# Fitting a minibinder to a bacterial thioredoxin-like protein

A methionine offers its flexible, greasy side chain from a helix of the target, a thiol-disulfide isomerase or thioredoxin from Bacillales. Around it lie a short strand and loops rich in charged residues.

Target sequence: MALRLRTDMPELKGATEWINGEIDQESLDGKPVLIHFWSVSCGLCKASMPDVLKIRDDYREKGLQVIGIHMPRSEKDTNIDLVKETIEKHEMTHPQAVDNKHAIVDAFENEFVPAFFLYDEEGKLRHRSAGEKALSMMKKPLERVLGTID

Starting binder, 79 residues: NRAKEEFWQRLKPFHDYLMDRDEENNPEAAAALRRLGDEILRYYEPVYGEAYRRRFQRRIEGWSALDIVAELAAFLEAQ

Predicted complex (target, then binder):
Amino acid sequence: MALRLRTDMPELKGATEWINGEIDQESLDGKPVLIHFWSVSCGLCKASMPDVLKIRDDYREKGLQVIGIHMPRSEKDTNIDLVKETIEKHEMTHPQAVDNKHAIVDAFENEFVPAFFLYDEEGKLRHRSAGEKALSMMKKPLERVLGTID
Amino acid sequence: NRAKEEFWQRLKPFHDYLMDRDEENNPEAAAALRRLGDEILRYYEPVYGEAYRRRFQRRIEGWSALDIVAELAAFLEAQ
């Protein structure tokens, strides 16, 4: 079942490997979180990465935690070296889970890439989007969720 | 493509209204969105199949308008 708004964030467990640091789930308590699903085989995902970085940087002072989840769409996408190369090439220096077994993908019930899940400081899902306009559709939700944080 | 854009233009008023207000409880909007969702999923049935459409429809039964519009927007934009 797809995740509903205002429900709790699933546990981020079962990743094949973490790149740029492993997330301690308790370290997310009290902080807004943006979950970013992407795949090395996804051209639209890579084209949208500069906008992801801008969101990360713009909301860093509000405590926004950005976490990437690499979602393979085929056996070829499970190549961890290729995932690492792509993360480095696109300057995605924030934590990344390699989810070759789809443990995190299945917990979020995610079907598409690129896809985004925005959680507030209380760990509740406030916005989800996917596809070409996913990040532009997130601008108002980001301001609504994060704009009240000092 | 033209059909995706036409569906988005019909979905957008609901999306903008509900998302701006973070409004969950709107039964009339929910009913209208379920009907629009049926049209969208029937249009994409050659791609996803009847089983996918039926699962989608069952999944959103009883959902709030806010949840339905979020799901439809994500589906449509991924096309």

Every structure and outcome here is computed, and none is measured in a laboratory. Each round mutates the running best, initially the starting binder. Mutations are always in the binder, and three-letter names such as Met137 denote target residues.

## Round 1: glutamate 77 to aspartate, alanine 78 to lysine

On the binder's fourth helix, glutamate 77 touches Lys133 and shares a backbone hydrogen bond with Glu132, while alanine 78 rests on Phe112. What do a shorter acid and a long base do here?

Result: The modelled interaction gets weaker. Both still touch the target, but the binder shifts and its aspartate 22 loses Arg6, perhaps outweighing new contacts along the first helix.

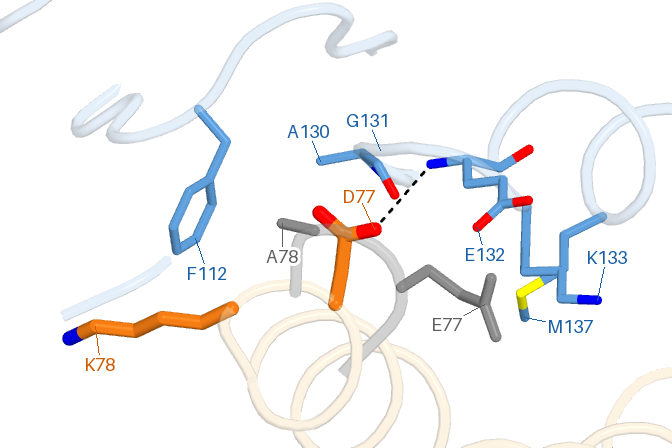
Aspartate 77 and lysine 78 near Phe112 and Glu132, with old side chains gray, new ones orange and target residues blue. Throughout, dashed lines are the polar contacts of just the one model drawn; only those that persist from model to model count as bonds in the text.

## Round 2: histidine 15 to tyrosine, glutamate 77 to glutamine

Histidine 15, on the first helix, lies against Met137, and glutamate 77 sits beside Glu132 and Lys133. How do a larger ring and a neutral amide fare?

Result: This is a much better predicted binder and becomes the running best. Tyrosine packs against His127 and Met137, hydrogen bonding to the former and to the latter's backbone. Glutamine keeps the old contacts and may ease repulsion from Glu132.

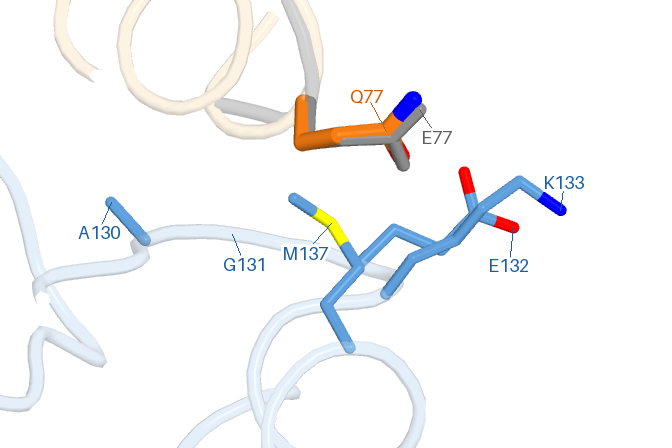
Glutamate 77 to glutamine, beside Glu132 and Lys133.

## Round 3: aspartate 20 to asparagine, tyrosine 52 to phenylalanine

Aspartate 20 forms a salt bridge with Lys140, and tyrosine 52, on the third helix, hydrogen bonds to Glu111. What follows from removing a charge and a hydroxyl?

Result: By the model, binding is far less likely. The binder cannot be placed reliably, so either lost polar group could be responsible.

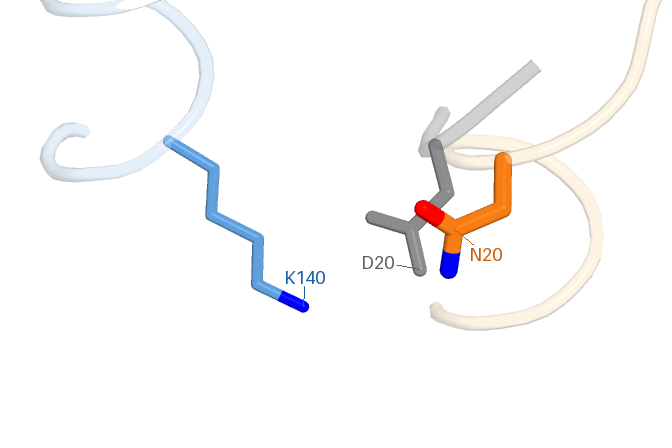
Aspartate 20 to asparagine near Lys140, overlaid on the earlier design's pose.

## Round 4: arginine 59 to isoleucine, leucine 66 to phenylalanine

Arginine 59 touches Ala2 and leucine 66 touches Leu5. Does the target's N-terminal stretch suit these hydrophobic replacements?

Result: The variant is a much poorer predicted binder. Isoleucine meets Met1 instead, and phenylalanine stays on Leu5. These small changes leave the drop unexplained.

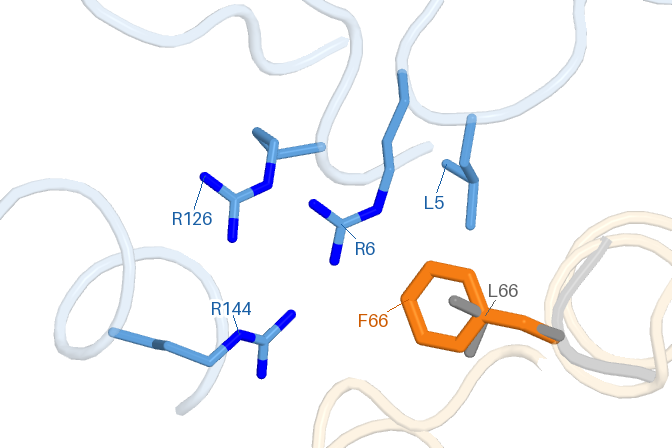
Leucine 66 to phenylalanine, near Leu5 and Arg6.

## Round 5: lysine 4 to arginine, tyrosine 52 to proline

Lysine 4 pairs with Glu132, and tyrosine 52 with Glu111. What happens with a different base and a proline?

Result: The modelled interaction weakens sharply. Arginine keeps the salt bridge, but proline makes no lasting contact and tyrosine 15 leaves His127. Lacking a backbone NH, proline may disturb its helix.

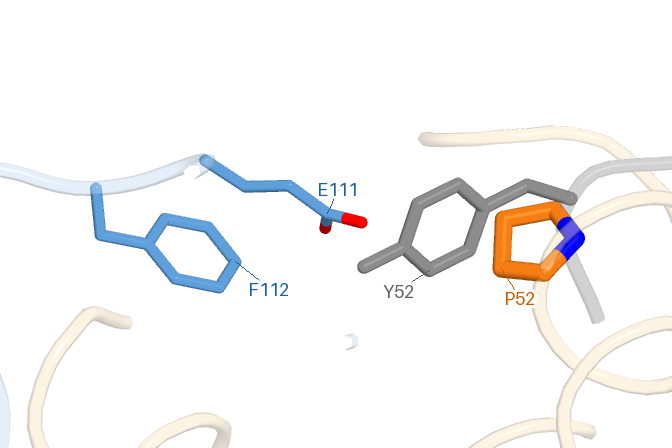
Tyrosine 52 to proline, near Glu111 and Phe112.

## Round 6: tryptophan 8 to aspartate, tyrosine 15 to tryptophan

Both rings cover Met137, with tryptophan 8 also reaching Lys133 and tyrosine 15 reaching His127. Can an acid and a bigger ring take over?

Result: The model finds binding much less likely and settles on no dependable arrangement. Aspartate probably covers methionine poorly, and tryptophan lacks tyrosine's hydroxyl.

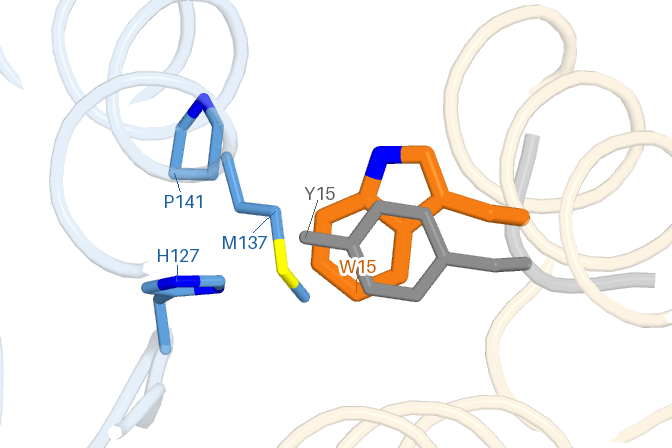
Tyrosine 15 to tryptophan, with His127, Met137 and Pro141.

## Round 7: alanine 70 to leucine, alanine 74 to isoleucine

On the fourth helix, alanine 70 only grazes Leu5 and Arg128, while alanine 74 touches Ser129. How does added bulk sit against the strand?

Result: The modelled interaction gets stronger, and both mutations are kept. Leucine reaches Leu5 and His127, while isoleucine spans Phe112 and Arg128 through Ala130. They probably fill space the alanines leave empty.

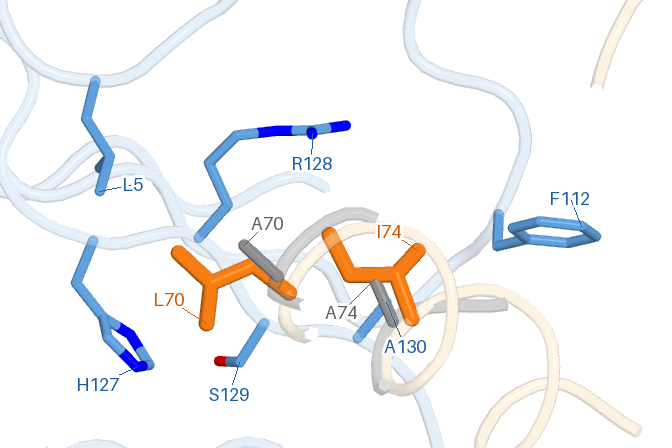
Leucine 70 and isoleucine 74 facing Leu5, Phe112 and the His127–Ala130 strand.

## Round 8: methionine 19 to glutamine, alanine 78 to asparagine

Methionine 19 touches His127 and hydrogen bonds through its backbone to Arg144, while alanine 78 touches Phe112. What do two amides change?

Result: A better predicted binder emerges and becomes the running best. Glutamine lies against Lys140 and Pro141. Asparagine keeps Phe112 and adds a hydrogen bond to Ala130's backbone, a plausible source of the gain. The improvement comes despite tyrosine 52 losing its bond to Glu111.

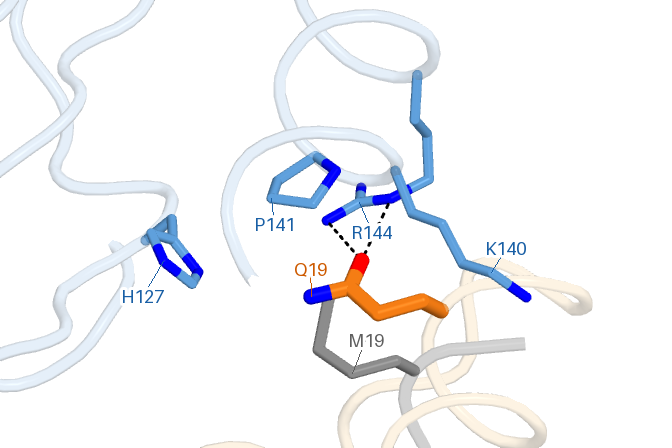
Methionine 19 to glutamine, among His127, Lys140, Pro141 and Arg144.

## Round 9: glutamine 19 to tryptophan, tryptophan 63 to aspartate

Glutamine 19 touches Lys140 and Pro141, and tryptophan 63, in a loop, lies on Arg4. What comes of adding one ring and trading another for an acid?

Result: Predicted binding is about the same, so the running best stands. Tryptophan 19 extends to His127, Arg144 and Val145. Aspartate 63 pairs with Arg4 while aspartate 67 loses that salt bridge, so gains and losses may cancel.

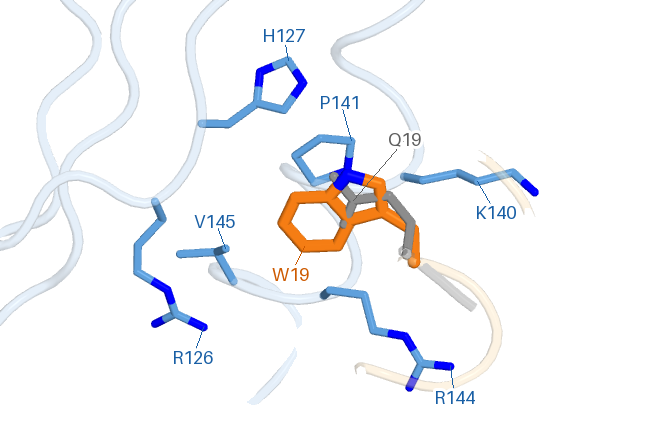
Glutamine 19 to tryptophan, with His127, Lys140, Pro141, Arg144 and Val145.

## Round 10: tyrosine 15 to arginine, asparagine 78 to glutamate

Tyrosine 15 bonds to Met137's backbone, and asparagine 78 to Ala130's. Can charged side chains fill these roles?

Result: Binding becomes far less likely, by the model. Arginine still touches Met137 and glutamate Phe112, but both hydrogen bonds vanish, which probably matters more.

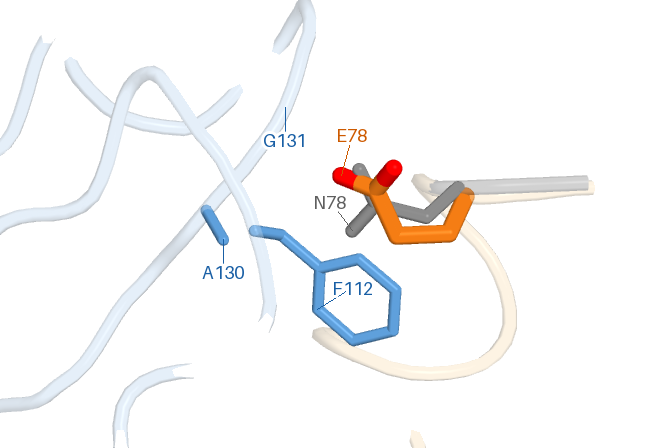
Asparagine 78 to glutamate, near Phe112 and Ala130.

## Round 11: alanine 73 to threonine, asparagine 78 to histidine

Alanine 73 touches Met137, while asparagine 78 meets Phe112 and Ala130. How do larger polar residues compare?

Result: They make a much poorer predicted binder. Both keep their packing partners, but histidine misses the Ala130 bond, and branched threonine may suit the helix less well.

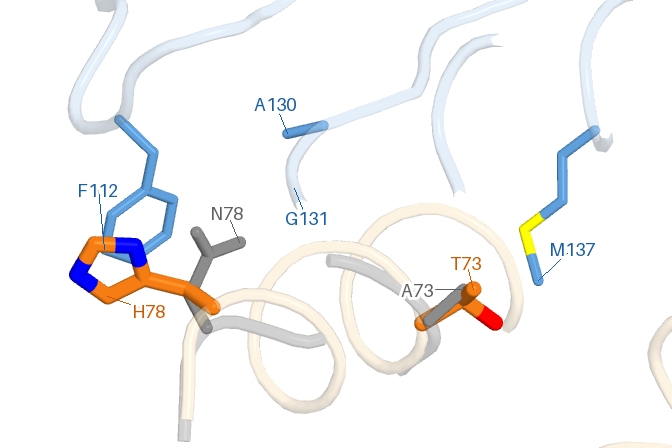
Threonine 73 and histidine 78, with Met137, Phe112 and Ala130.

## Round 12: leucine 70 to methionine, glutamine 77 to leucine

Leucine 70 contacts Leu5 and His127, and glutamine 77 contacts Lys133. What do a flexible chain and an extra hydrophobic residue bring?

Result: The modelled interaction is much weaker. Methionine keeps the same partners, and leucine 77 adds Met137 as alanine 73 loses it. The contacts offer no clear explanation.

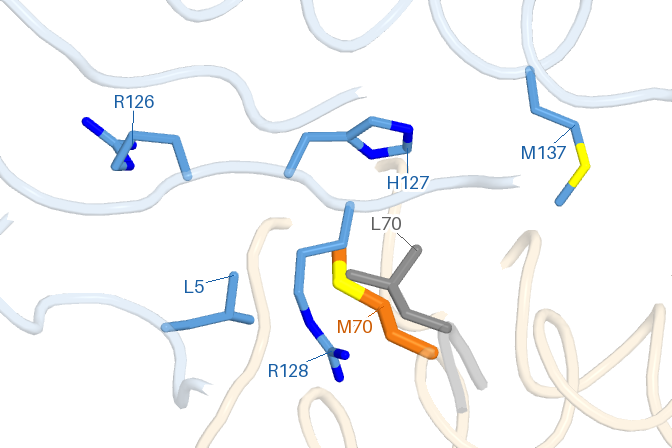
Leucine 70 to methionine, near Leu5 and His127.

## Round 13: glutamate 24 to phenylalanine, leucine 70 to threonine

Glutamate 24, in a loop, touches Leu5 and pairs with Arg6, while leucine 70 spans Leu5 and His127. How do a ring and a small polar residue serve?

Result: The model rates this design far less likely to bind. Phenylalanine packs on Leu5 and Arg6 without a salt bridge. Threonine touches only Arg128, apparently too short for leucine's partners.

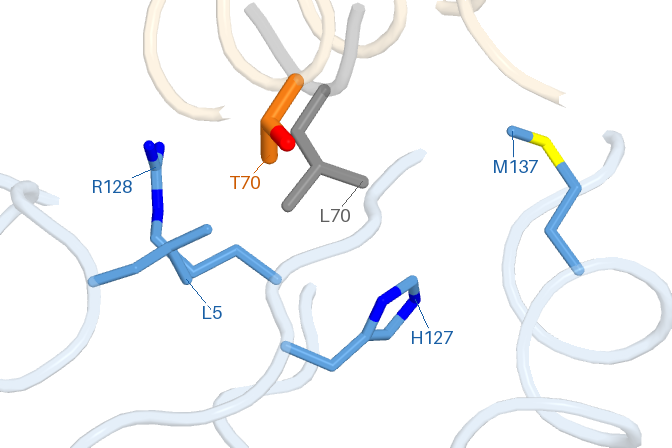
Leucine 70 to threonine, with Leu5, His127 and Arg128.

## Round 14: glutamine 19 to alanine, tryptophan 63 to alanine

Glutamine 19 covers Lys140 and Pro141, and tryptophan 63 covers Arg4. What does trimming both do?

Result: The outcome is a poorer predicted binder. Alanine 19 makes only a backbone bond to Arg144. Alanine 63 still touches Arg4, but aspartate 67 loses its salt bridge, and unlike in round 9 no new acid compensates.

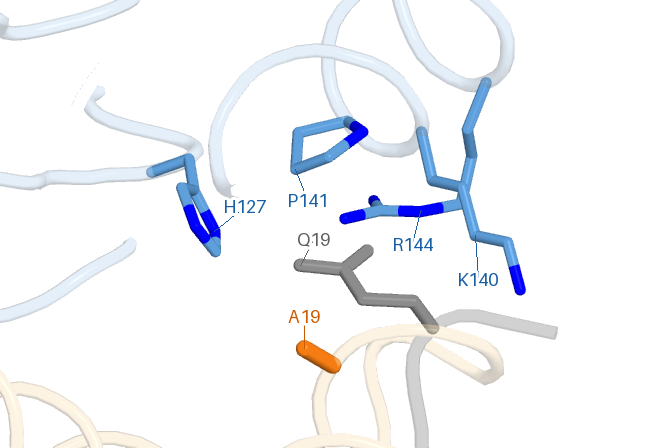
Glutamine 19 to alanine, near Lys140, Pro141 and Arg144.

## Round 15: aspartate 67 to histidine, leucine 70 to valine

Aspartate 67 pairs with Arg4 and bonds to Leu5's backbone, while leucine 70 touches Leu5 and His127. Can histidine and valine stand in?

Result: The modelled interaction gets far weaker. Histidine keeps the backbone bond but loses Arg4. Valine, like threonine, reaches only Arg128, again suggesting that length matters.

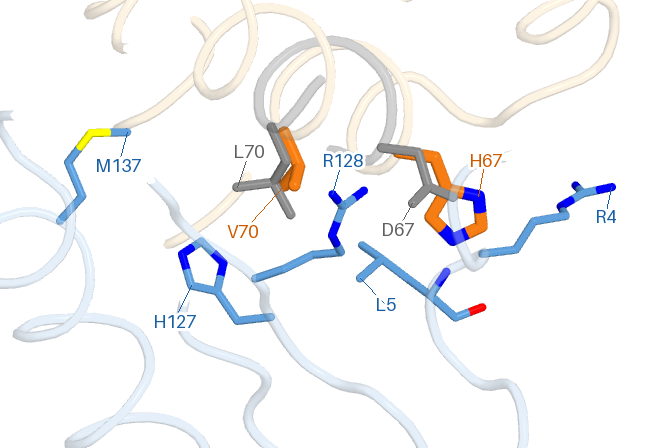
Histidine 67 and valine 70, with Arg4, Leu5, His127 and Arg128.

## Round 16: glutamate 24 to tyrosine, glutamine 77 to aspartate

Glutamate 24 pairs with Arg6, and glutamine 77 rests on Lys133. What is the effect of removing one acid and adding another?

Result: This variant is less likely to bind, by the model. Both replacements hydrogen bond to the target's backbone, but tyrosine gives up the Arg6 salt bridge. Aspartate sits close to Glu132, which probably repels it, and lysine 4 loses its pairing there.

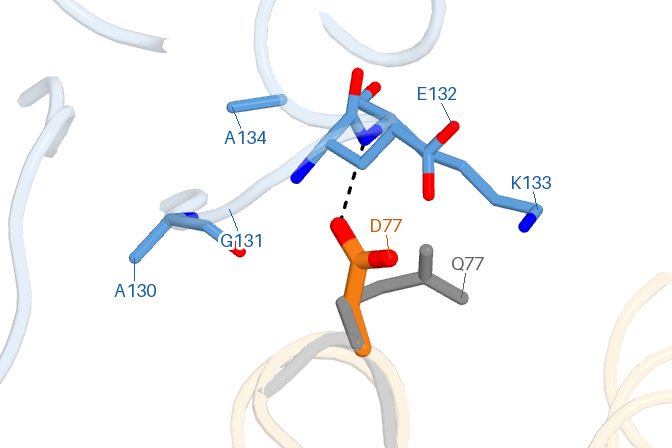
Glutamine 77 to aspartate, beside Gly131, Glu132 and Lys133.

## The overall best

The design from round 8 is a far better predicted binder than the start, with a confidently modelled interface. It carries tyrosine 15, glutamine 19, leucine 70, isoleucine 74, glutamine 77 and asparagine 78.

Final sequence: NRAKEEFWQRLKPFYDYLQDRDEENNPEAAAALRRLGDEILRYYEPVYGEAYRRRFQRRIEGWSALDIVLELAIFLQNQ

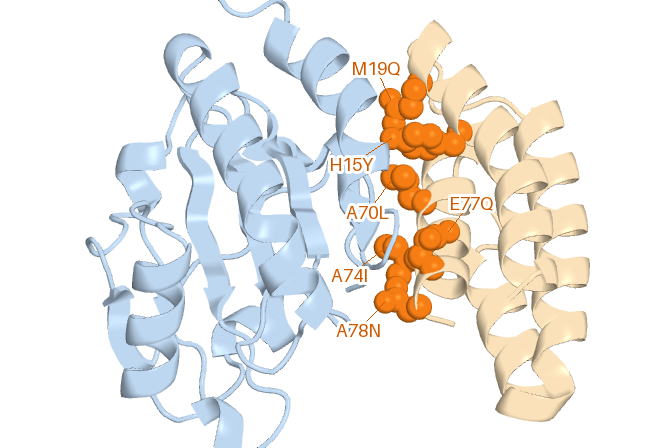
The final complex, with the target pale blue, the binder pale orange and mutated side chains as orange spheres.

## What this target wants

Because mutations come in pairs, individual preferences remain inferences. The predictions favor a hydrophobic center, with tryptophan 8, tyrosine 15 and alanine 73 around Met137, and leucine 66, leucine 70 and isoleucine 74 running from Leu5 along the strand to Phe112. At its edge they favor neutral amides: glutamine 77 by Lys133 and asparagine 78 bonding to Ala130's backbone. Position 19 accepts glutamine or, in one pairing, tryptophan.

Around this center, the favored design matches charges. Aspartates 16 and 20 meet Lys140, aspartate 22 meets Arg144, glutamate 24 meets Arg6, aspartate 67 meets Arg4, glutamate 71 meets Arg128, and lysine 4 meets Glu132.

The predictions argue against short side chains at 70, an acid at 77, charged or larger residues at 78, proline at 52, and exchanging salt bridges or backbone hydrogen bonds for packing alone.